The binder covers a largely hydrophobic surface, formed by helices and an adjoining loop, on a glycosyltransferase subfamily 4-like N-terminal domain-containing protein from an Acidobacteriota bacterium. It is a nanobody (VHH) of 113 residues. All structures and effects described here come from computational predictions assessed at the interface, and none is measured.

Target sequence: MKPCVLHLVDSFHQGGTERQALQLVRLLHEAGEYRVRMACLSGEGALRYEAERLELGEIPGFPLKSFYDANAVKQLRRLVHFIRAEEIELIHTHDFYTNIFGMTAAKLARTRHEKSSPFITDWIRRA

Starting nanobody: QVQLQESGGGLVQPGGSLRLSCAASGTTFDFNLIGWYRQAPGKERELVASIFIFDVANYAESVEGRFTISRDNVKNTLYLQMNSLKPEDTAMYYCRDFKTDSWGQGTQVTVSS

The predicted pose of the binder on its target:
């Protein structure tokens, strides 16, 4: 079974980080060594349409307006569930807060007695 | 309004241990992202460890397995247990409250034979 990689992006606004993430996702999908999924903390941005055209499955959103409220806990639980349901083994992120959120969810997914064992890798591209 | 005070730094031999503390006032650590940074002379500050919701910790690769971040929400204090210290761990260590973007004044850690 191919390992499943999740690319978690902050948003789909046009910027260096977001465009680089989409290019990486496209290349990994085309290489065929991984199952590739995407998710976002905001569904806004012009690159959303290009991401959807890759046909990787639905791109779930985990909308955050703050890391410091009860909604962040709710979205974190939703992401944990998604990681387990999709059997995500690797999470790639491209900015600091998205990395903290994704790594926190992956570690929580691993600490349940319920058979999930995702591995986290942090990938930050230099500008 | 927010004040952070680090303590516990010092001089230690390679392989030794230190425990840093960061006492906070004017903020709480609930639902907060808090962490330890370090800055060696001539270098940029780098994140060493952070702790987030449900006490989930994250570490820089260079310290993983050697350092442990923790907190006591009753005492409003953040800790960093540093084991197996190396000369390259020599730096000024700062705690940071990300919610308010507040920093302490730092505590010096020096690892030297």
């Amino acid at each position: 079974m191919k390992p499943c990689v999740l690319h978690l992006v902050d948003s789909f606004h046009q910027g260096g980080t977001e465009r680089q993430a989409l290019q990486l996702v496209r290349l990994l999908h085309e290489a065929g060594e991984y199952r590739v999924r995407m998710a976002c903390l905001s569904g806004e941005g012009a690159l959303r349409y290009e991401a959807e055209r890759l046909e990787l499955g639905e791109i779930p959103g985990f909308p955050l307006k703050s890391f410091y409220d009860a909604n962040a806990v709710k979205q974190l639980r939703r992401l944990v569930h998604f990681i387990r349901a999709e059997e995500i083994e690797l999470i790639h992120t491209h900015d600091f807060y998205t990395n903290i959120f994704g790594m926190t969810a992956a570690k929580l997914a691993r600490t349940r007695h319920e058979k999930s064992s995702p591995f986290i890798t942090d990938w930050i591209r230099r500008a | 309004q927010v004040q952070l005070q680090e303590s516990g730094g010092g001089l230690v031999q390679p392989g030794g241990s230190l425990r840093l503390s960061c006492a906070a006032s004017g903020t709480t650590f609930d639902f907060n992202l808090i962490g330890w940074y370090r800055q060696a002379p001539g270098k940029e500050r780098e994140l060493v460890a952070s702790i987030f919701i449900f006490d989930v910790a994250n570490y820089a690769e260079s310290v993983e397995g050697r350092f442990t971040i923790s907190r006591d929400n009753v005492k409003n204090t953040l800790y960093l247990q540093m084991n197996s210290l190396k000369p390259e761990d020599t730096a000024m260590y700062y705690c940071r409250d990300f919610k308010t973007d507040s920093w302490g004044q730092g505590t010096q850690v020096t690892v030297s034979s």

Numbering is sequential along each chain and follows no antibody scheme. In the starting model, the binder's CDR1 meets the target around Y68 and F96, its CDR2 lies across the helical face from V73 to L108, and its CDR3 reaches Y68, F96 and Y97. Every swap is in the binder. Each variant is made from, and compared with, the current lead, which at first is the starting nanobody.

F31Y/L33V changes two CDR1 residues: F31, which rests against target Y68, D69 and V73, and L33, which sits among target F96, Y97 and I100. Incorporating the pair is predicted to reduce affinity sharply, and the variant has no reliable placement on the target. Valine may be too short to reach the aromatic rings, but its effect cannot be separated from that of the added hydroxyl at 31.

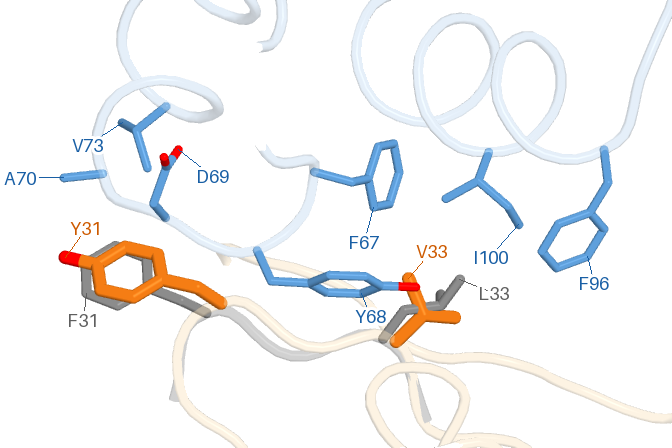
F31Y/L33V, with old side chains in gray, new ones in orange and target residues, including Y68, V73, F96 and I100, in blue. In every panel, a dashed line is a polar contact in that particular model; the text follows the consensus of the predictions, so the two can differ.

The F31R variant puts arginine in place of the same phenylalanine beside target Y68, D69 and V73. It is predicted to be the stronger binder and becomes the current lead. R31 only grazes target Y68, but binder L33 and F52 now lean on that tyrosine and binder K99 gains a backbone hydrogen bond to it, while binder I53 loses target L76. The benefit may come from the neighbors settling around Y68 once the phenyl ring is gone.

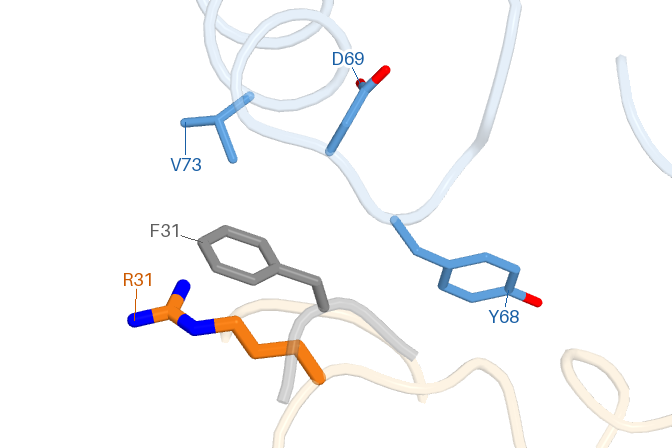
F31R beside target Y68, D69 and V73.

L33I/N58M alters the leucine touching target Y68, F96, Y97 and I100, along with a CDR2 asparagine that contacts target M103 and hydrogen-bonds to K107. The prediction flags this pair as probably far looser than the current lead. No dependable binding geometry emerges. Methionine cannot replace the amide's hydrogen bonding, and isoleucine branches closer to the backbone than leucine, so either could be responsible.

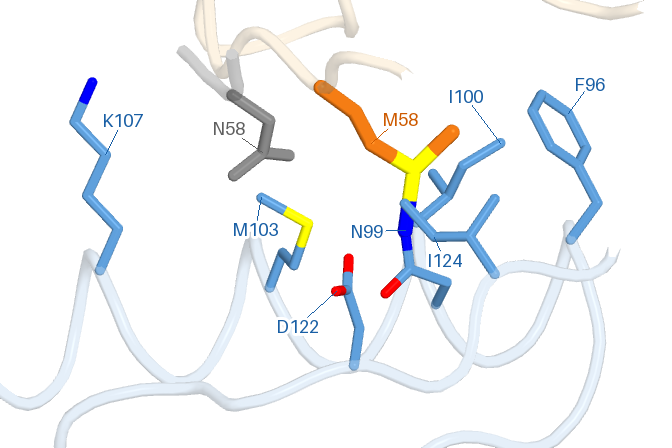
The N58M swap, with target residues including I100, M103 and K107.

Y59W enlarges a CDR2 residue that has no consistent contact with the target. When it is modeled, the stability of the complex is essentially unaffected, and Y59 stays. The tryptophan just brushes target K107, which suggests that the position is too peripheral for a bigger ring to bury useful surface.

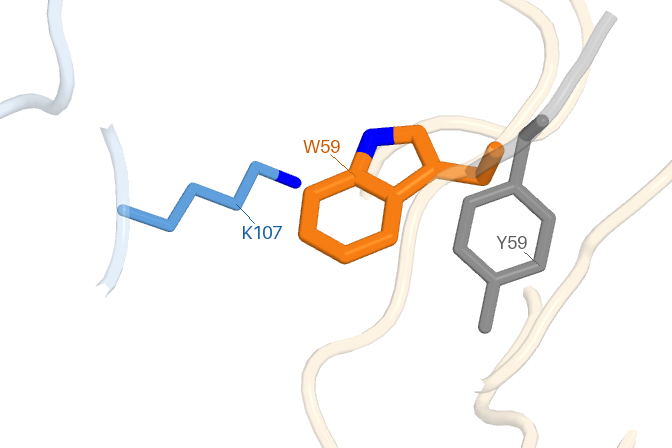
Y59W beside target K107.

F52I/F54L makes two CDR2 aromatics aliphatic. F52 lies against target F67, Y68, I100 and T104, and F54 against target L76 and L108. Predicted affinity falls steeply relative to the current lead, and the binder's position becomes uncertain. Both replacements are hydrophobic, so the loss probably reflects the size or flat shape of one or both rings.

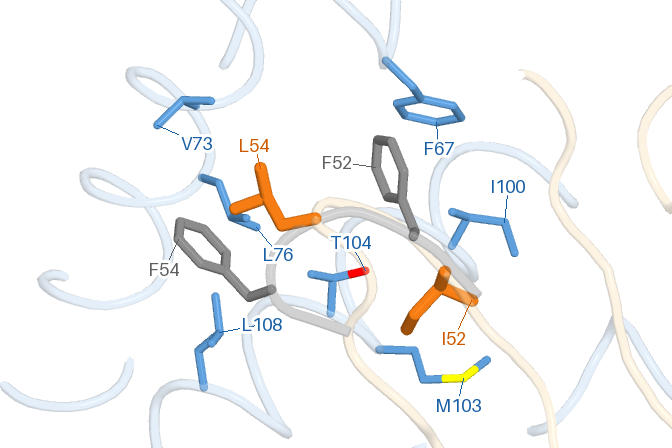
F52I/F54L among target residues including F67, L76, I100 and L108.

S50G removes the side chain of a CDR2 serine that makes only glancing contact with target I100. Incorporating it is expected to reduce affinity greatly, and the complex cannot be modeled with confidence. So faint a contact does not explain the result. Glycine may instead loosen the strand leading into the binding loop.

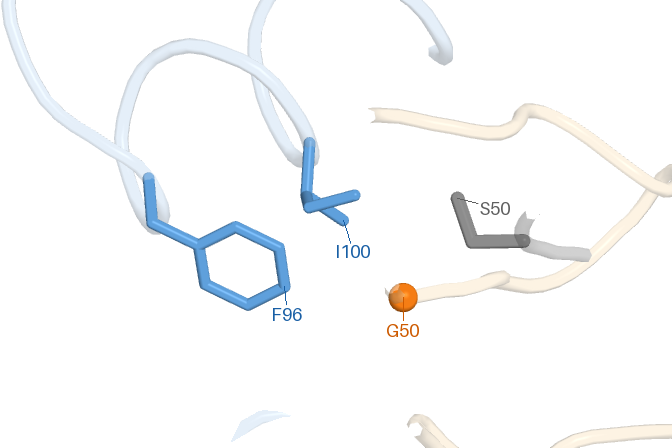
S50G near target F96 and I100.

The I53L variant shifts the branch point of a CDR2 side chain that rests on target V73. It is the stronger binder in the prediction, so the current lead now carries F31R/I53L. L53 keeps V73 and also reaches target L76, although binder K99 loses its backbone hydrogen bond to target Y68. Since the two side chains are the same size, leucine's shape probably fits this helix face better.

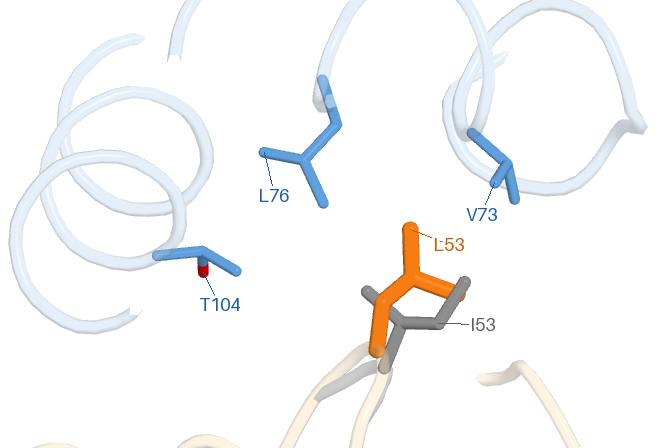
I53L with target V73, L76 and T104.

L33I/A57R changes the leucine that meets target Y68, F96, Y97 and I100, and a CDR2 alanine with a backbone hydrogen bond to target K107. Modeling flags it as probably much looser than the current lead, with no trustworthy pose. Arginine would bring positive charge close to the target lysine. However, L33I has now appeared in two unfavorable pairs, and neither swap is isolated.

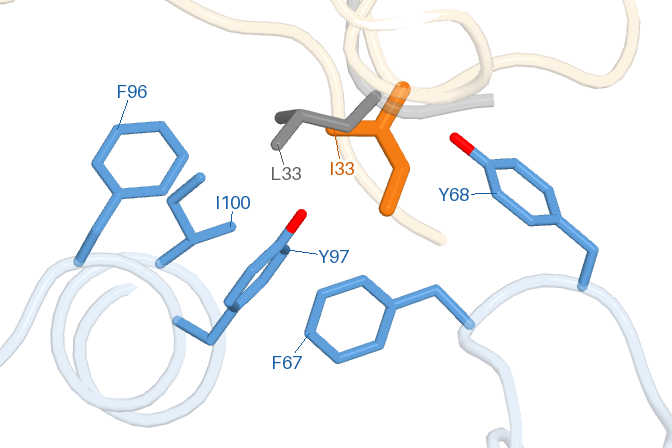
The L33I swap, with target F67, Y68, F96, Y97 and I100.

N32L puts a hydrophobic side chain in place of a CDR1 asparagine that skims target Y68. When it is modeled, the complex is strongly destabilized and has no well-defined arrangement. The asparagine's light contact offers little explanation. A small polar residue here may help maintain the loop shape that positions binder R31 and L33.

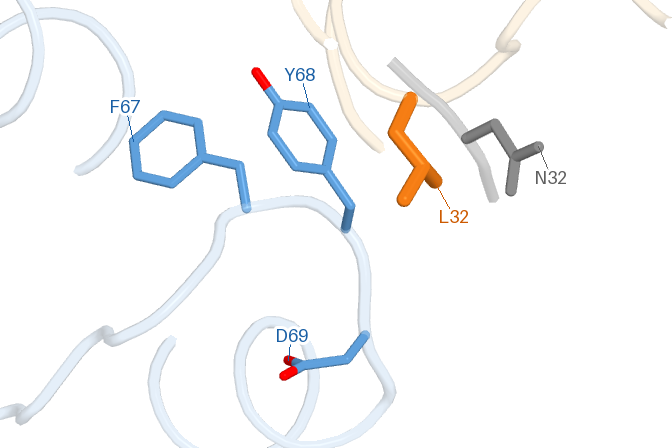
N32L beside target F67, Y68 and D69.

R31V exchanges the arginine at the fringe of target Y68 for a short, branched residue. Computed affinity falls far below that of the current lead. V31 still grazes Y68, but binder L33 loses target Y97 and binder F52 loses target Y68. Simply removing the original phenyl ring therefore seems insufficient. Arginine's flexibility or its charge near target D69 may matter, and valine may also distort the loop.

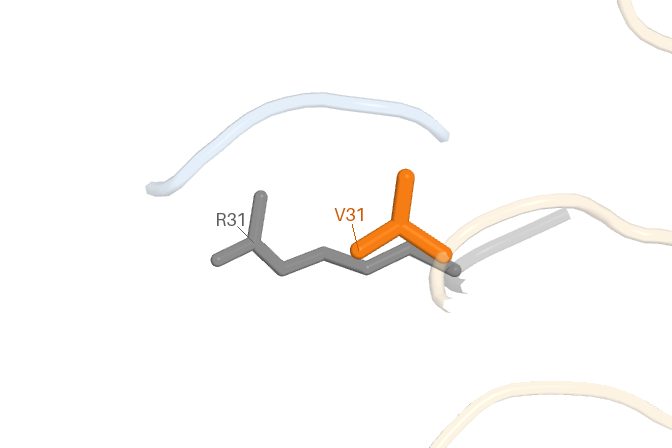
R31V, with no target residue close enough to be drawn.

L53A trims the leucine spanning target V73 and L76 to a methyl group. Incorporating it is predicted to cut affinity severely, and the binder no longer docks convincingly. Together with I53L, this suggests that position 53 needs enough hydrophobic reach to cover successive turns of the target helix.

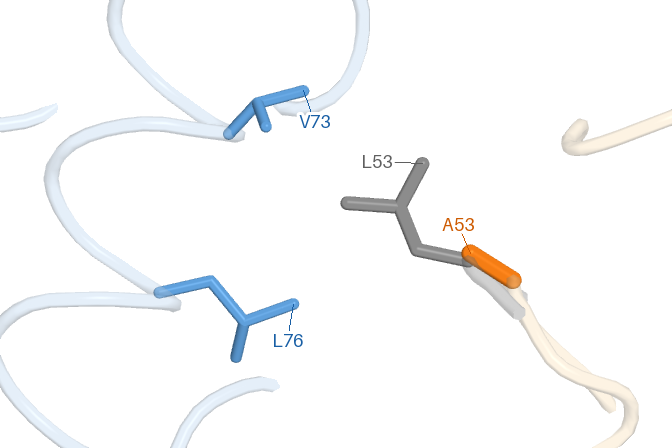
L53A facing target V73 and L76.

The F54L/V56I variant changes neighbors in CDR2. In the current lead, F54 contacts target V73, L76 and L108, and V56 contacts target T104, K107 and L108. The variant is predicted to be much the weaker binder. I56 keeps the valine's partners, whereas L54 holds only L76. Elsewhere, binder L53 gains target A72 and binder L33 loses target Y68. The reduced coverage at 54 is a plausible cause, though crowding by I56 cannot be excluded.

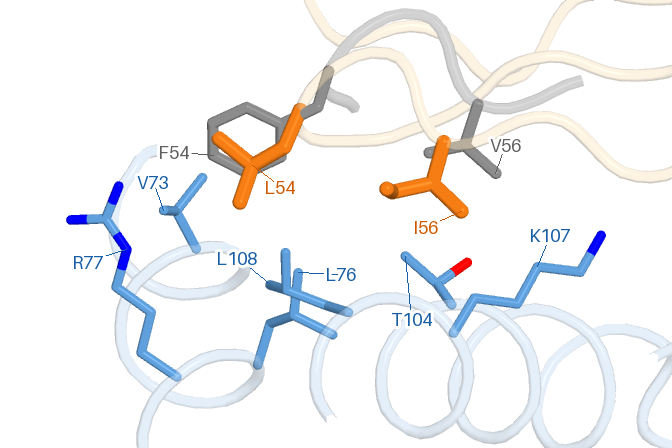
F54L/V56I with target residues including V73, L76, T104 and L108.

L33F introduces a ring where leucine nestles among target Y68, F96, Y97 and I100. It is flagged in the prediction as probably far looser than the current lead. F33 retains F96 and I100 and picks up target F67, but gives up Y68 and Y97, and binder F52 also loses Y68. This aromatic cluster seems to accommodate leucine more readily than a larger, rigid ring.

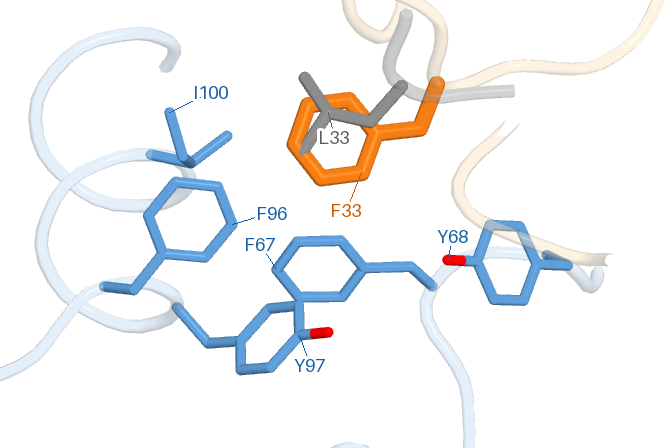
L33F among target F67, Y68, F96, Y97 and I100.

V56P replaces the valine lying against target T104, K107 and L108. The modeled complex is heavily destabilized, leaving no credible pose to inspect. Proline restricts the backbone and lacks an amide hydrogen, so it may bend CDR2 out of the shape that presents the neighboring side chains.

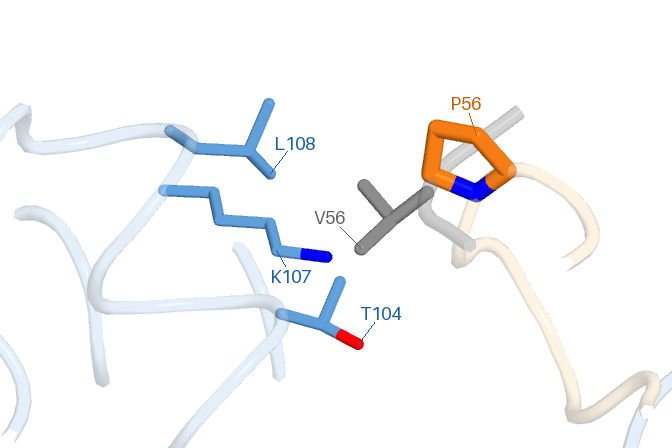
V56P beside target T104, K107 and L108.

N32S/F52V shrinks both the asparagine at the edge of target Y68 and the phenylalanine set against target F67, Y68, I100 and T104. Expected affinity drops a long way, and the binding mode is unresolved. Losing the well-surrounded ring looks more costly than shortening the asparagine, but this variant alone cannot tell them apart.

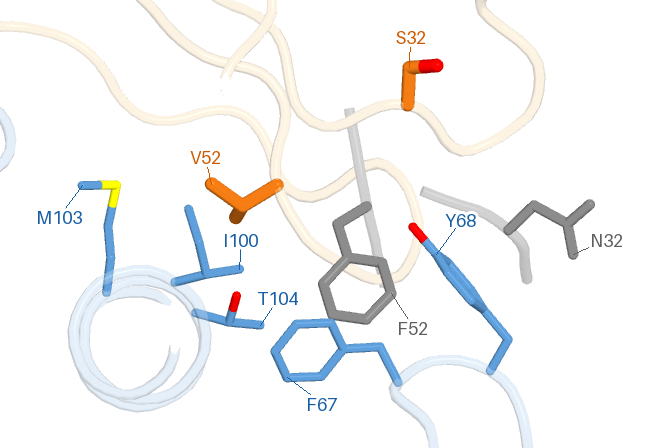
N32S/F52V with target F67, Y68, I100, M103 and T104.

F52Y/N58F adds a hydroxyl to that same ring by target F67, Y68, I100 and T104, and replaces the asparagine that touches target M103 and hydrogen-bonds to K107. Incorporating the pair is predicted to boost affinity, and both swaps join F31R/I53L in the current lead. Y52 hydrogen-bonds to the backbone of target F67 and contacts F67, I100, F101 and T104. F58 gives up the hydrogen bond but spreads over target I100, M103, T104 and K107. Binder R31 now settles against target Y68 and D69, binder L53 gains target A72, and binder L33 loses Y68. The polar anchor and the broader nonpolar cover could both contribute, in unknown shares.

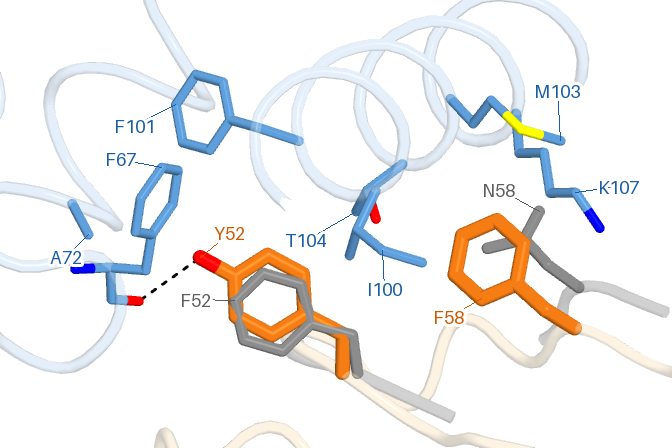
F52Y/N58F with target residues including F67, I100, F101, M103 and K107.

The N32S variant shortens the asparagine that lightly meets target Y68, this time with no other swap. It is predicted to be neither stronger nor weaker than the current lead and is not carried forward. Serine makes the same faint contact, while binder R31 eases away from Y68. A small polar residue appears sufficient here, which points to F52V as the likelier problem in N32S/F52V, although the background has since changed.

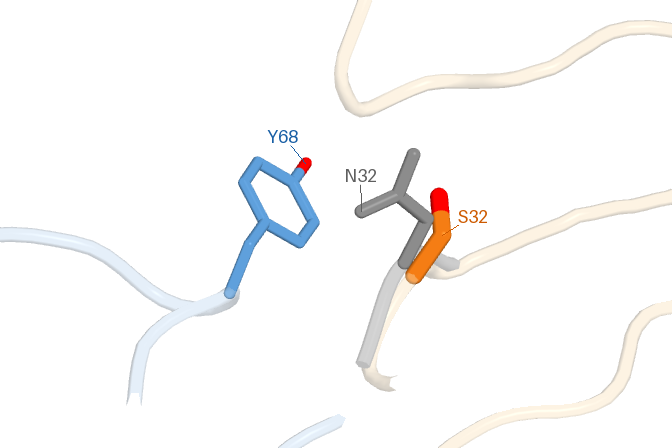
N32S beside target Y68.

N32S/I34M combines that swap near target Y68 with one at a CDR1 isoleucine that makes no lasting target contact. Modeling flags it as probably indistinguishable from the current lead, which stays in place. S32 still skims Y68, M34 remains out of the interface, and binder R31 gains target V73. Methionine is presumably tolerated because it keeps a noncontacting position hydrophobic.

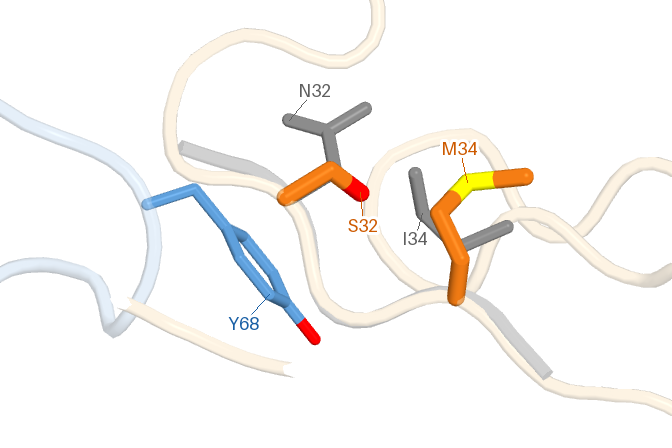
N32S/I34M with target Y68.

F54D puts aspartate in place of the ring covering target V73, L76 and L108. When it is modeled, the complex is greatly destabilized and the binder cannot be placed with any certainty. The likely reason is that the swap removes hydrophobic cover and brings a charge to side chains that cannot compensate for its lost hydration.

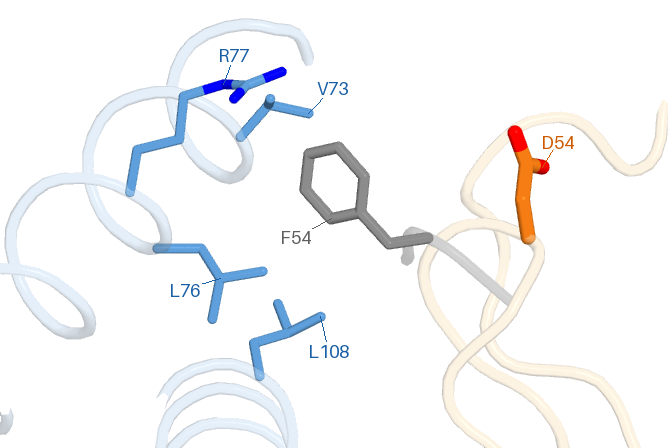
F54D laid onto the pose of the earlier design, with target V73, L76, R77 and L108.

The best design overall is F31R/F52Y/I53L/N58F. It is predicted to bind far better than the starting nanobody, and its interface is modeled with confidence.

Final sequence: QVQLQESGGGLVQPGGSLRLSCAASGTTFDRNLIGWYRQAPGKERELVASIYLFDVAFYAESVEGRFTISRDNVKNTLYLQMNSLKPEDTAMYYCRDFKTDSWGQGTQVTVSS

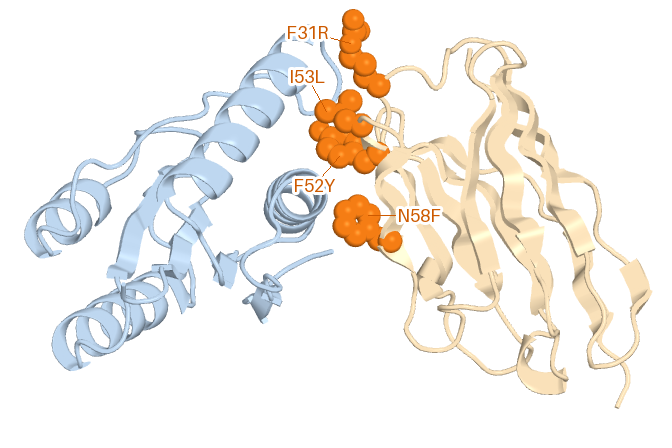
The whole final complex, with the target in pale blue, the binder in pale orange and the side chains that differ from the start as orange spheres.

Against this target, the predictions favor a binder whose CDR2 lays large, well-fitted hydrophobic side chains across the helices. That means leucine at 53 over target A72, V73 and L76, phenylalanine at 54 bridging target V73, L76 and L108, and valine at 56 by target T104, K107 and L108. They also favor tyrosine at 52 and phenylalanine at 58 as a pair, the first bonding to the backbone of target F67 and the second covering the helix from I100 to K107. Binder A57 adds a backbone hydrogen bond to target K107.

Outside CDR2, the predictions favor leucine at 33 against target F96, Y97 and I100, arginine at 31 beside the target's Y68 loop, and a small polar residue at 32. Binder L47, F98 and K99 also contact the target's aromatics, but no variant tests them. The swaps tried at 34 and 59 make little predicted difference.

The single swaps to avoid, according to the models, are valine at 31, leucine at 32, phenylalanine at 33, alanine at 53 and aspartate at 54, along with glycine at 50 and proline at 56, which may disturb the backbone. Aliphatic replacements for the rings at 52 and 54, and valine or isoleucine at 33, also look unfavorable, though that evidence comes only from paired swaps.